Scientist: The target is a bacterial WGR domain-containing protein, with this sequence: MDFEQAPDSFGYIVFDRTDREADARRFYMIAWQSTLLDDGAVVRVFGRKGRWKRIITTPYPSLQAAWPLIRATVKTRLRHQYRIVESG

The starting minibinder is: NDEEEEKEALGELLGAILLALIKIANSLLRQYKAVKASKSKSAAKKIAVSSLASMFNTAHSMKEDLLEIMAENIDDDDDDAEEVAEEAANQ

Colleague: Every structure and binding outcome here comes from a computational prediction, not a measurement.

Scientist: What does the substitution E83V do to the binder?

Colleague: Predicted affinity increases. In the third helix, Glu83 forms a salt bridge with the target's Arg77 and a hydrogen bond with its Tyr82. Valine instead rests against the target's Phe46 and Lys53, so a nonpolar group may suit that aromatic ring and the lysine's hydrocarbon stem. This variant becomes the parent, the running best against which we compare the next.

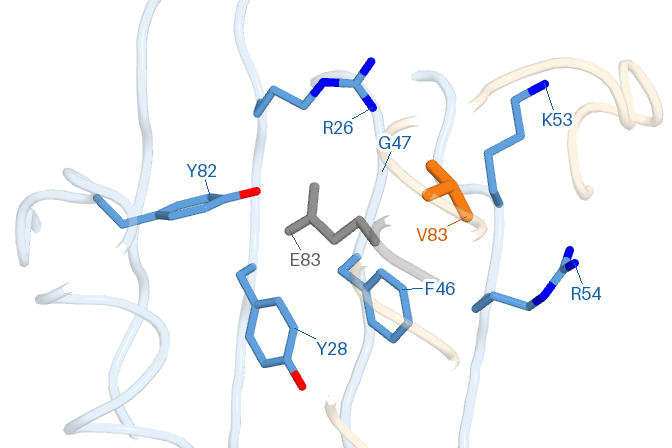
E83V near the target's Phe46, Lys53 and Tyr82, with the old side chain gray, the new one orange and target residues blue. Here and below, any dashes link polar atoms that lie close in one sampled model; the text counts only contacts that most of the models share.

Scientist: What about E86K with N90M?

Colleague: Predicted affinity is essentially unchanged, so the parent stays. The binder's Glu86, in the third helix, hydrogen-bonds to the target's Tyr82, whereas lysine finds no lasting partner. In the tail, methionine replaces a loosely engaged asparagine and reaches the target's His80. The loss and gain may cancel, or neither may matter much.

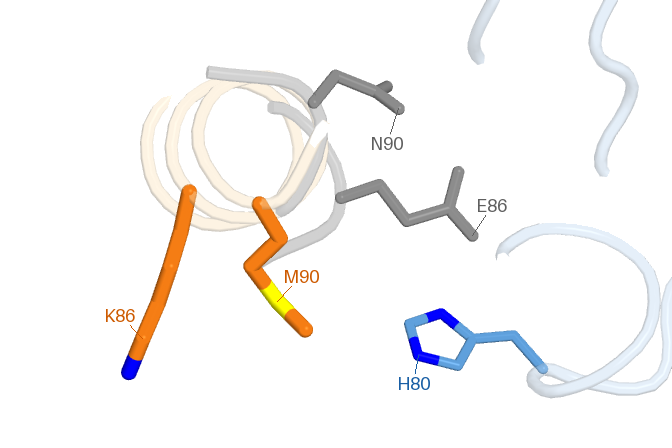
E86K and N90M with the target's His80, the old binder overlaid on the new pose.

Scientist: And N90L alone?

Colleague: That decreases predicted affinity. Asn90 only grazes the target around Thr73 and Arg77, while leucine settles against its Ala72. Elsewhere, the binder's Asp75 loses its salt bridge to the target's Arg51. The new hydrophobic contact may not repay such shifts, and the parent is kept.

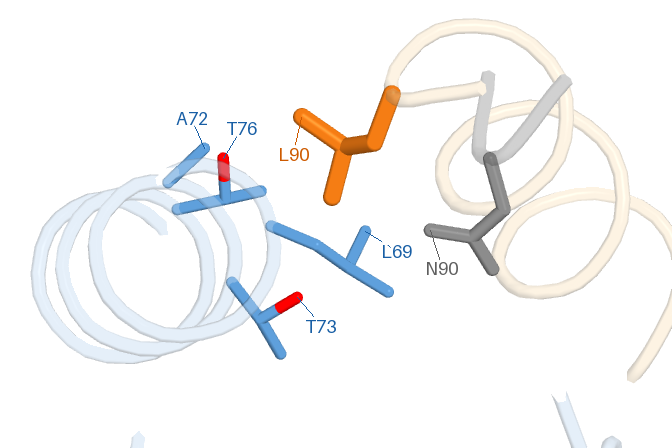
N90L near the target's Ala72, Thr73 and Thr76, the old binder overlaid on the new pose.

Scientist: How does E12Q with I74Y fare?

Colleague: Predicted affinity decreases, and neither is kept. Glu12, in the first helix, touches the target's Lys49, but glutamine makes no stable contact. In the loop after the second helix, Tyr74 retains isoleucine's contact with the target's Lys53 and adds Arg54, while the binder's Met70 loses a backbone hydrogen bond to the target's Trp52. Either the lost charge or the bulky ring could be responsible.

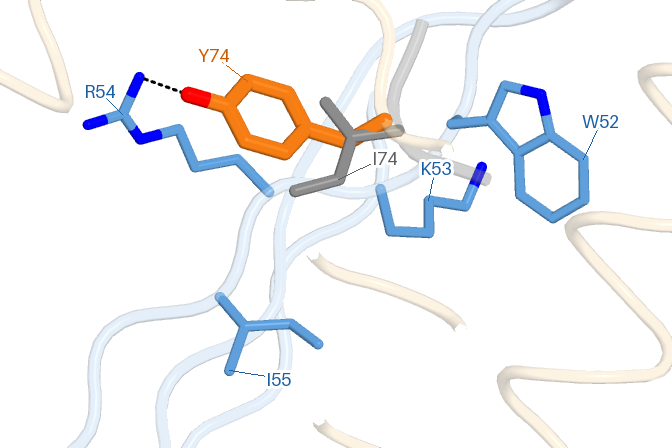
I74Y beside the target's Trp52, Lys53 and Arg54.

Scientist: What happens with H60Y and V84W?

Colleague: The pair increases predicted affinity and gives us a new parent. In the second helix, His60 hardly reaches the target, whereas tyrosine lies against its Gln33 and Thr35. In the third, Val84 has no consistent partner in the parent, but tryptophan spreads across the target's Arg26, Phe46, Gly47, Arg48 and Lys53. The binder's Asn26 also gains hydrogen bonds to the target's Trp32 backbone and Gln33. Larger rings plausibly fill open space, though their contributions can't be separated here.

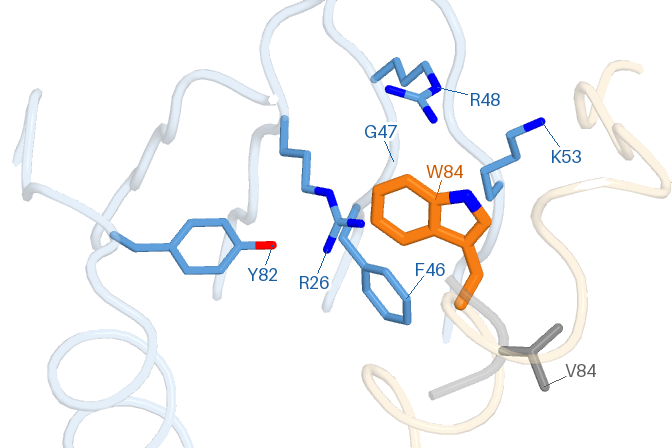
V84W among the target's Arg26, Phe46, Gly47, Arg48 and Lys53.

Scientist: Next is E4D with K63M.

Colleague: Here predicted affinity decreases, so both are dropped. Near the binder's N-terminus, Glu4 pairs with the target's Arg51, a salt bridge the shorter aspartate doesn't make. Met63, in the second helix, touches the target's Gln33 as lysine does, but the binder's Asn26 loses its hydrogen bonds. Lost polar interactions could explain the result, without singling out either substitution.

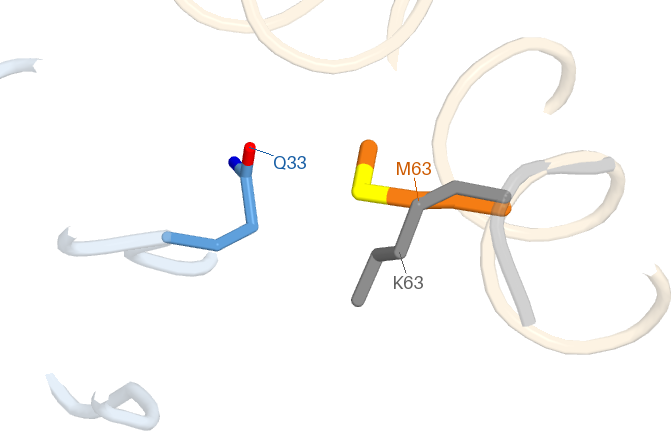
K63M beside the target's Gln33.

Scientist: What does I74Q do?

Colleague: It decreases predicted affinity, and isoleucine stays. Ile74 lies against the target's Trp52 and Lys53, while glutamine holds only Lys53. A branched hydrocarbon probably suits this spot beside the indole ring better than a polar amide.

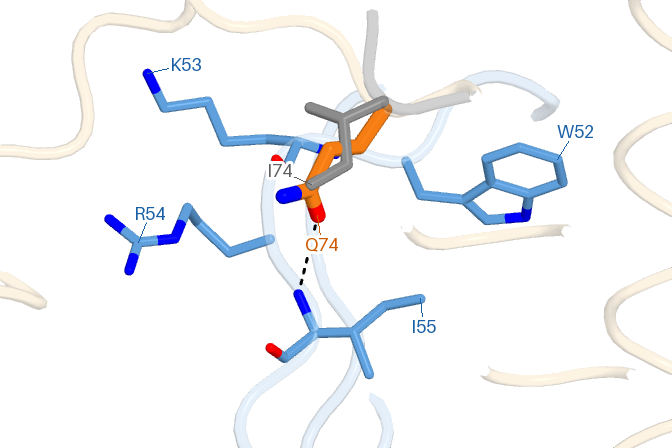
I74Q near the target's Trp52 and Lys53.

Scientist: And L19Y together with F56Q?

Colleague: Predicted affinity decreases sharply, and the variant is discarded. In the parent, Leu19 of the first helix meets the target's Tyr12, and Phe56 of the second covers its Thr35 and Leu36. The variant can't be placed reliably on the target, so its contacts are unknown. Crowding by tyrosine and loss of the phenyl ring are both possible causes.

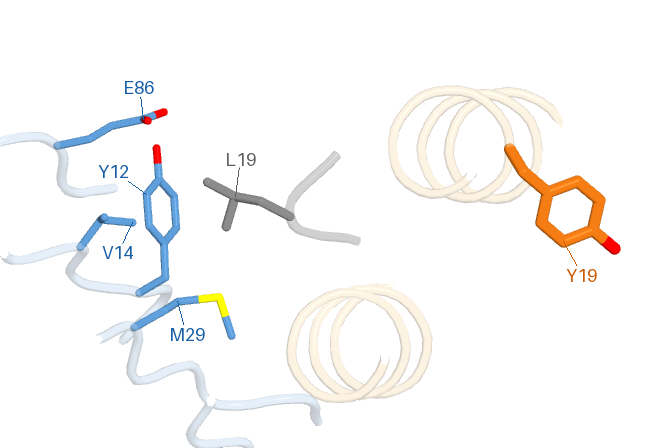
L19Y near the target's Tyr12, Val14 and Met29, the variant overlaid on the earlier design's pose.

Scientist: What about L19I with N90T?

Colleague: This pair decreases predicted affinity, leaving the parent in place. Ile19 contacts the target's Phe27 and Met29 instead of Tyr12. In the current parent, Asn90 hydrogen-bonds to the target's Thr73 and Arg77, whereas threonine just rests against Thr76. Each substitution preserves general chemistry but changes partners, suggesting that shape matters at one or both sites.

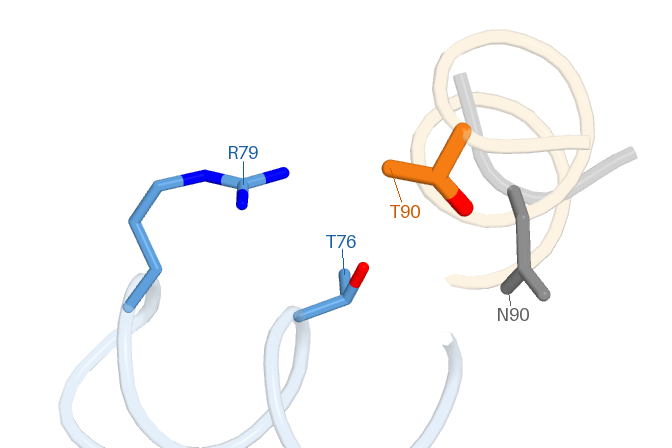
N90T near the target's Thr76 and Arg79, the old binder overlaid on the new pose.

Scientist: How do F56H and W84E compare with the parent?

Colleague: Predicted affinity holds about level, and the parent stays. His56 keeps phenylalanine's contacts with the target's Thr35 and Leu36 and adds a hydrogen bond to its Ser34 backbone, so another flat ring seems acceptable. Glu84 gives up tryptophan's broad contact and merely brushes the target's Lys53. Either histidine compensates, or tryptophan contributes less than its size suggests.

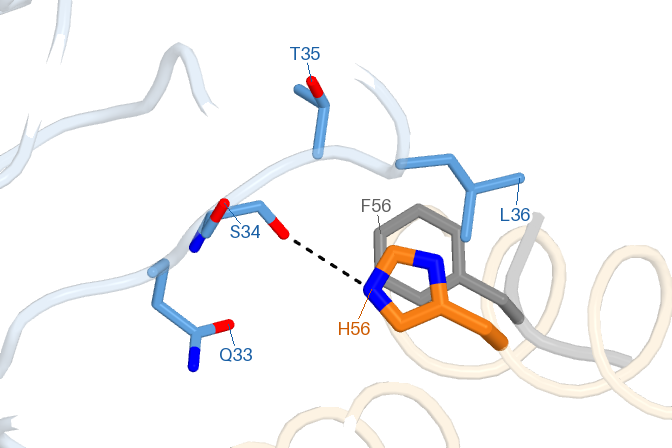
F56H beside the target's Ser34, Thr35 and Leu36.

Scientist: Then what does W84I do alone?

Colleague: There is no appreciable change in predicted affinity. Isoleucine makes no persistent contact, leaving the target's Phe46 and its neighbors without the indole. Trp84 stays in the parent but appears dispensable. That points toward Tyr60 as the source of their joint gain, although H60Y isn't tested alone.

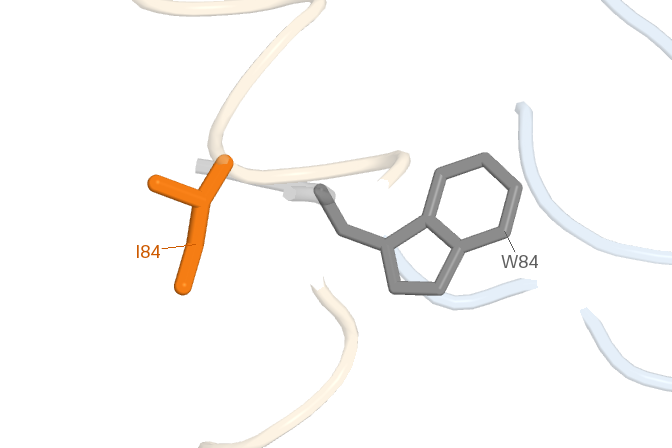
W84I, the old binder overlaid on the new pose, with no target residue close enough to draw.

Scientist: What comes of K33F with A88V?

Colleague: A large decrease in predicted affinity rules them out. In the parent, Lys33 of the first helix forms a salt bridge with the target's Asp38, and Ala88 of the third sits against its Phe46. The variant has no trustworthy binding arrangement to inspect. Phenylalanine can't supply the charge, and valine may crowd a tight spot, but the cause is unresolved.

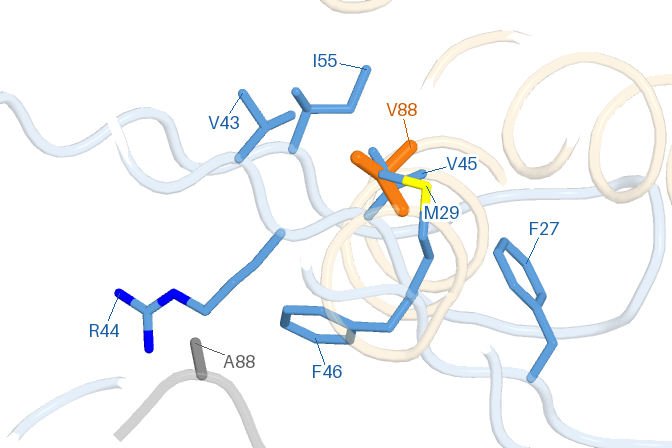
A88V near the target's Val45, Phe46 and Ile55, the variant overlaid on the earlier design's pose.

Scientist: Suppose I74Q is combined with E87Y.

Colleague: Predicted affinity decreases, and we keep the parent. Gln74 now touches the target's Trp52 and Arg54, losing Lys53. In the third helix, Glu87 forms salt bridges with the target's Arg26 and Arg77 and a hydrogen bond with its Tyr82. Tyrosine trades those for contact with the target's Ile56. An acid seems better matched to those arginines, but I74Q is already unfavorable alone, so the cost of E87Y is uncertain.

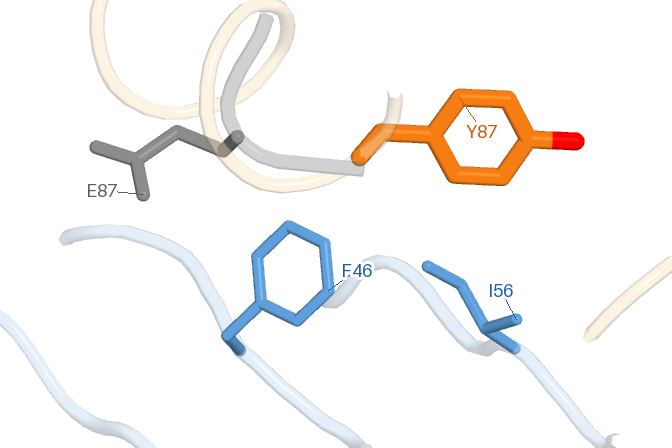
E87Y near the target's Phe46 and Ile56, the old binder overlaid on the new pose.

Scientist: And L19A?

Colleague: With alanine, predicted affinity decreases, so leucine stays. Ala19 still touches the target's Tyr12, but offers less nonpolar surface. The neighboring salt bridge from the binder's Lys23 to the target's Glu86 also disappears. Leucine's size and shape probably help seat this part of the helix.

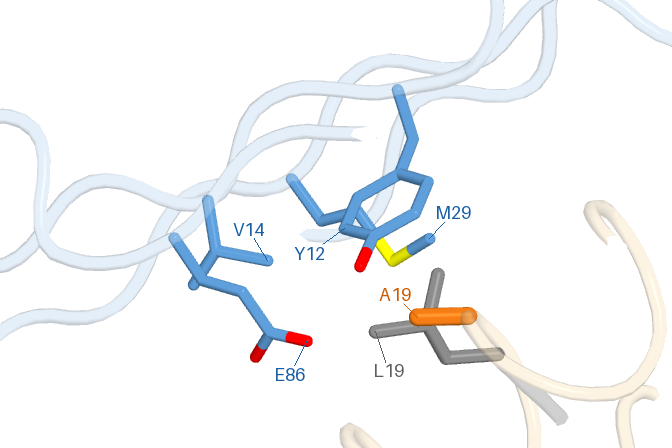
L19A near the target's Tyr12, Val14 and Glu86.

Scientist: What is the effect of K33R with Q91T?

Colleague: They increase predicted affinity, and both enter the parent. Arg33 preserves the salt bridge with the target's Asp38 and adds a hydrogen bond to its Ser34, as a guanidinium group readily can. At the C-terminus, Thr91 keeps glutamine's backbone hydrogen bond to the target's His80 and gains another to its Arg79. Either addition, or both, could account for the improvement.

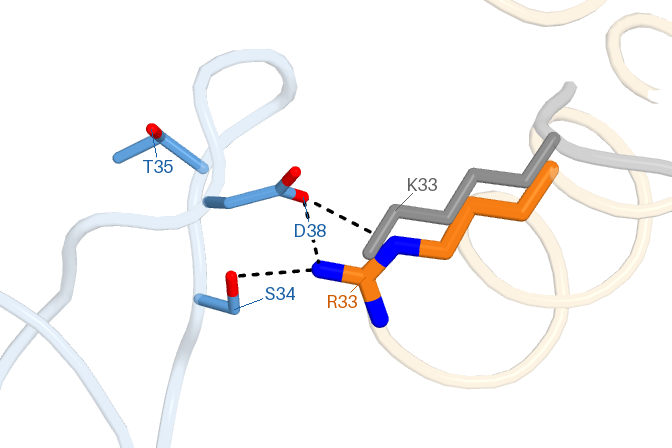
K33R beside the target's Ser34, Thr35 and Asp38.

Scientist: How about I74K with A81D?

Colleague: That combination decreases predicted affinity and isn't kept. Lys74 holds the target's Trp52 but loses Lys53, as does the binder's Asp75, which had a salt bridge and backbone hydrogen bond there. In the third helix, Ala81 skims the target's Arg54, and aspartate finds no regular partner. Repulsion between the lysines is plausible, though A81D may contribute.

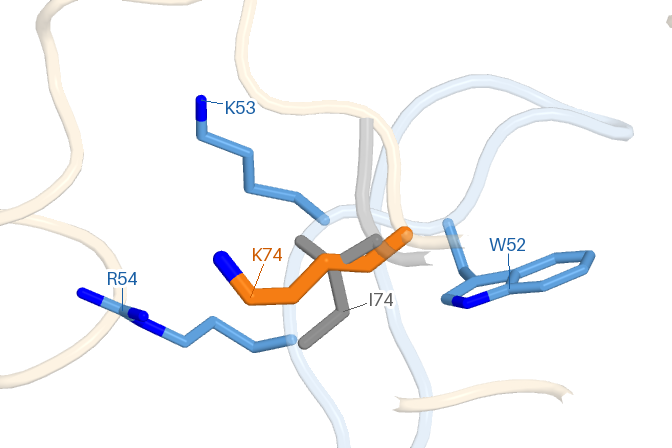
I74K near the target's Trp52, Lys53 and Arg54.

Scientist: What about K23Y with F56H?

Colleague: Predicted affinity decreases steeply, so the parent stands. Its Lys23, in the first helix, lies along the target's Tyr12 and pairs with the target's Glu86, while Phe56 covers the target's Thr35 and Leu36. The variant's placement is too uncertain to show contacts. Since His56 is tolerated alongside W84E, losing the lysine is the likelier cause, but that is an inference.

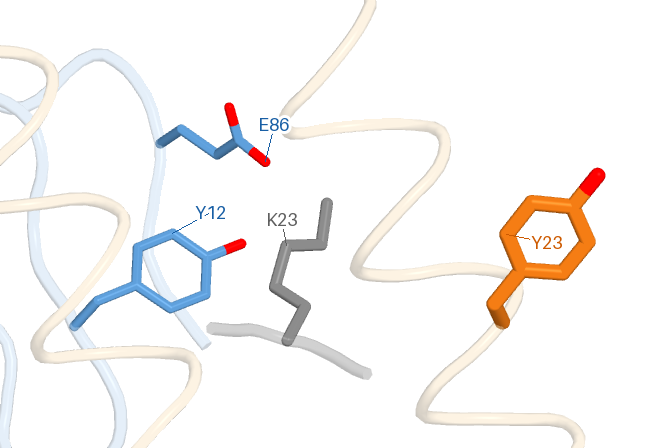
K23Y near the target's Tyr12 and Glu86, the variant overlaid on the earlier design's pose.

Scientist: And F56V?

Colleague: The decrease in predicted affinity is large, and phenylalanine stays. Valine retains contact with the target's Leu36 but loses Thr35. Phenylalanine and histidine both span these residues, so the site seems to need a ring's reach and flatness more than hydrophobicity alone.

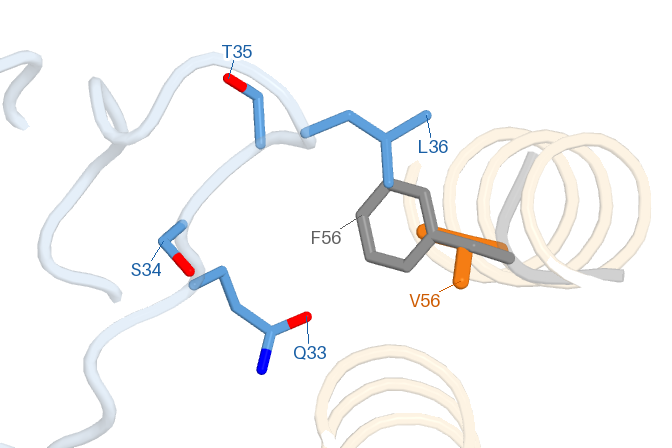
F56V beside the target's Thr35 and Leu36.

Scientist: Which design is best overall?

Colleague: The one carrying E83V, H60Y, V84W, K33R and Q91T. Its predicted affinity is far above the starting design's, and its interface is modelled with confidence. Its sequence is: NDEEEEKEALGELLGAILLALIKIANSLLRQYRAVKASKSKSAAKKIAVSSLASMFNTAYSMKEDLLEIMAENIDDDDDDAEVWAEEAANT

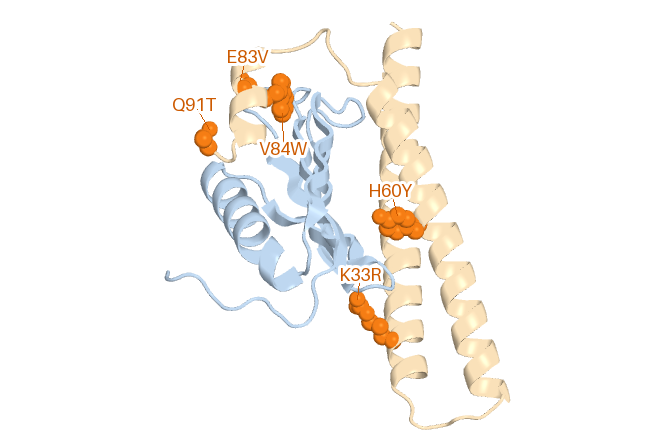
The final complex, with the target pale blue, the binder pale orange and side chains that differ from the start as orange spheres.

Scientist: So what does this target want from a binder?

Colleague: The predictions most clearly favor a flat ring at binder position 56 over the target's Thr35 and Leu36, leucine at 19 against its Tyr12, isoleucine at 74 beside its Trp52 and Lys53, and valine over glutamate at 83.

Paired substitutions give less certain support for tyrosine at binder position 60, arginine at 33 facing the target's Asp38, lysine at 23 facing its Glu86, and threonine at 91. They also suggest keeping the binder's Glu4 and Glu87 opposite target arginines, and its Ala88 small. Position 84 is permissive, despite tryptophan's extensive contact.

The predictions argue against valine at binder position 56, alanine at 19, glutamine at 74 and leucine at 90, and more tentatively against replacing the positive charges at 23 and 33 with aromatic rings.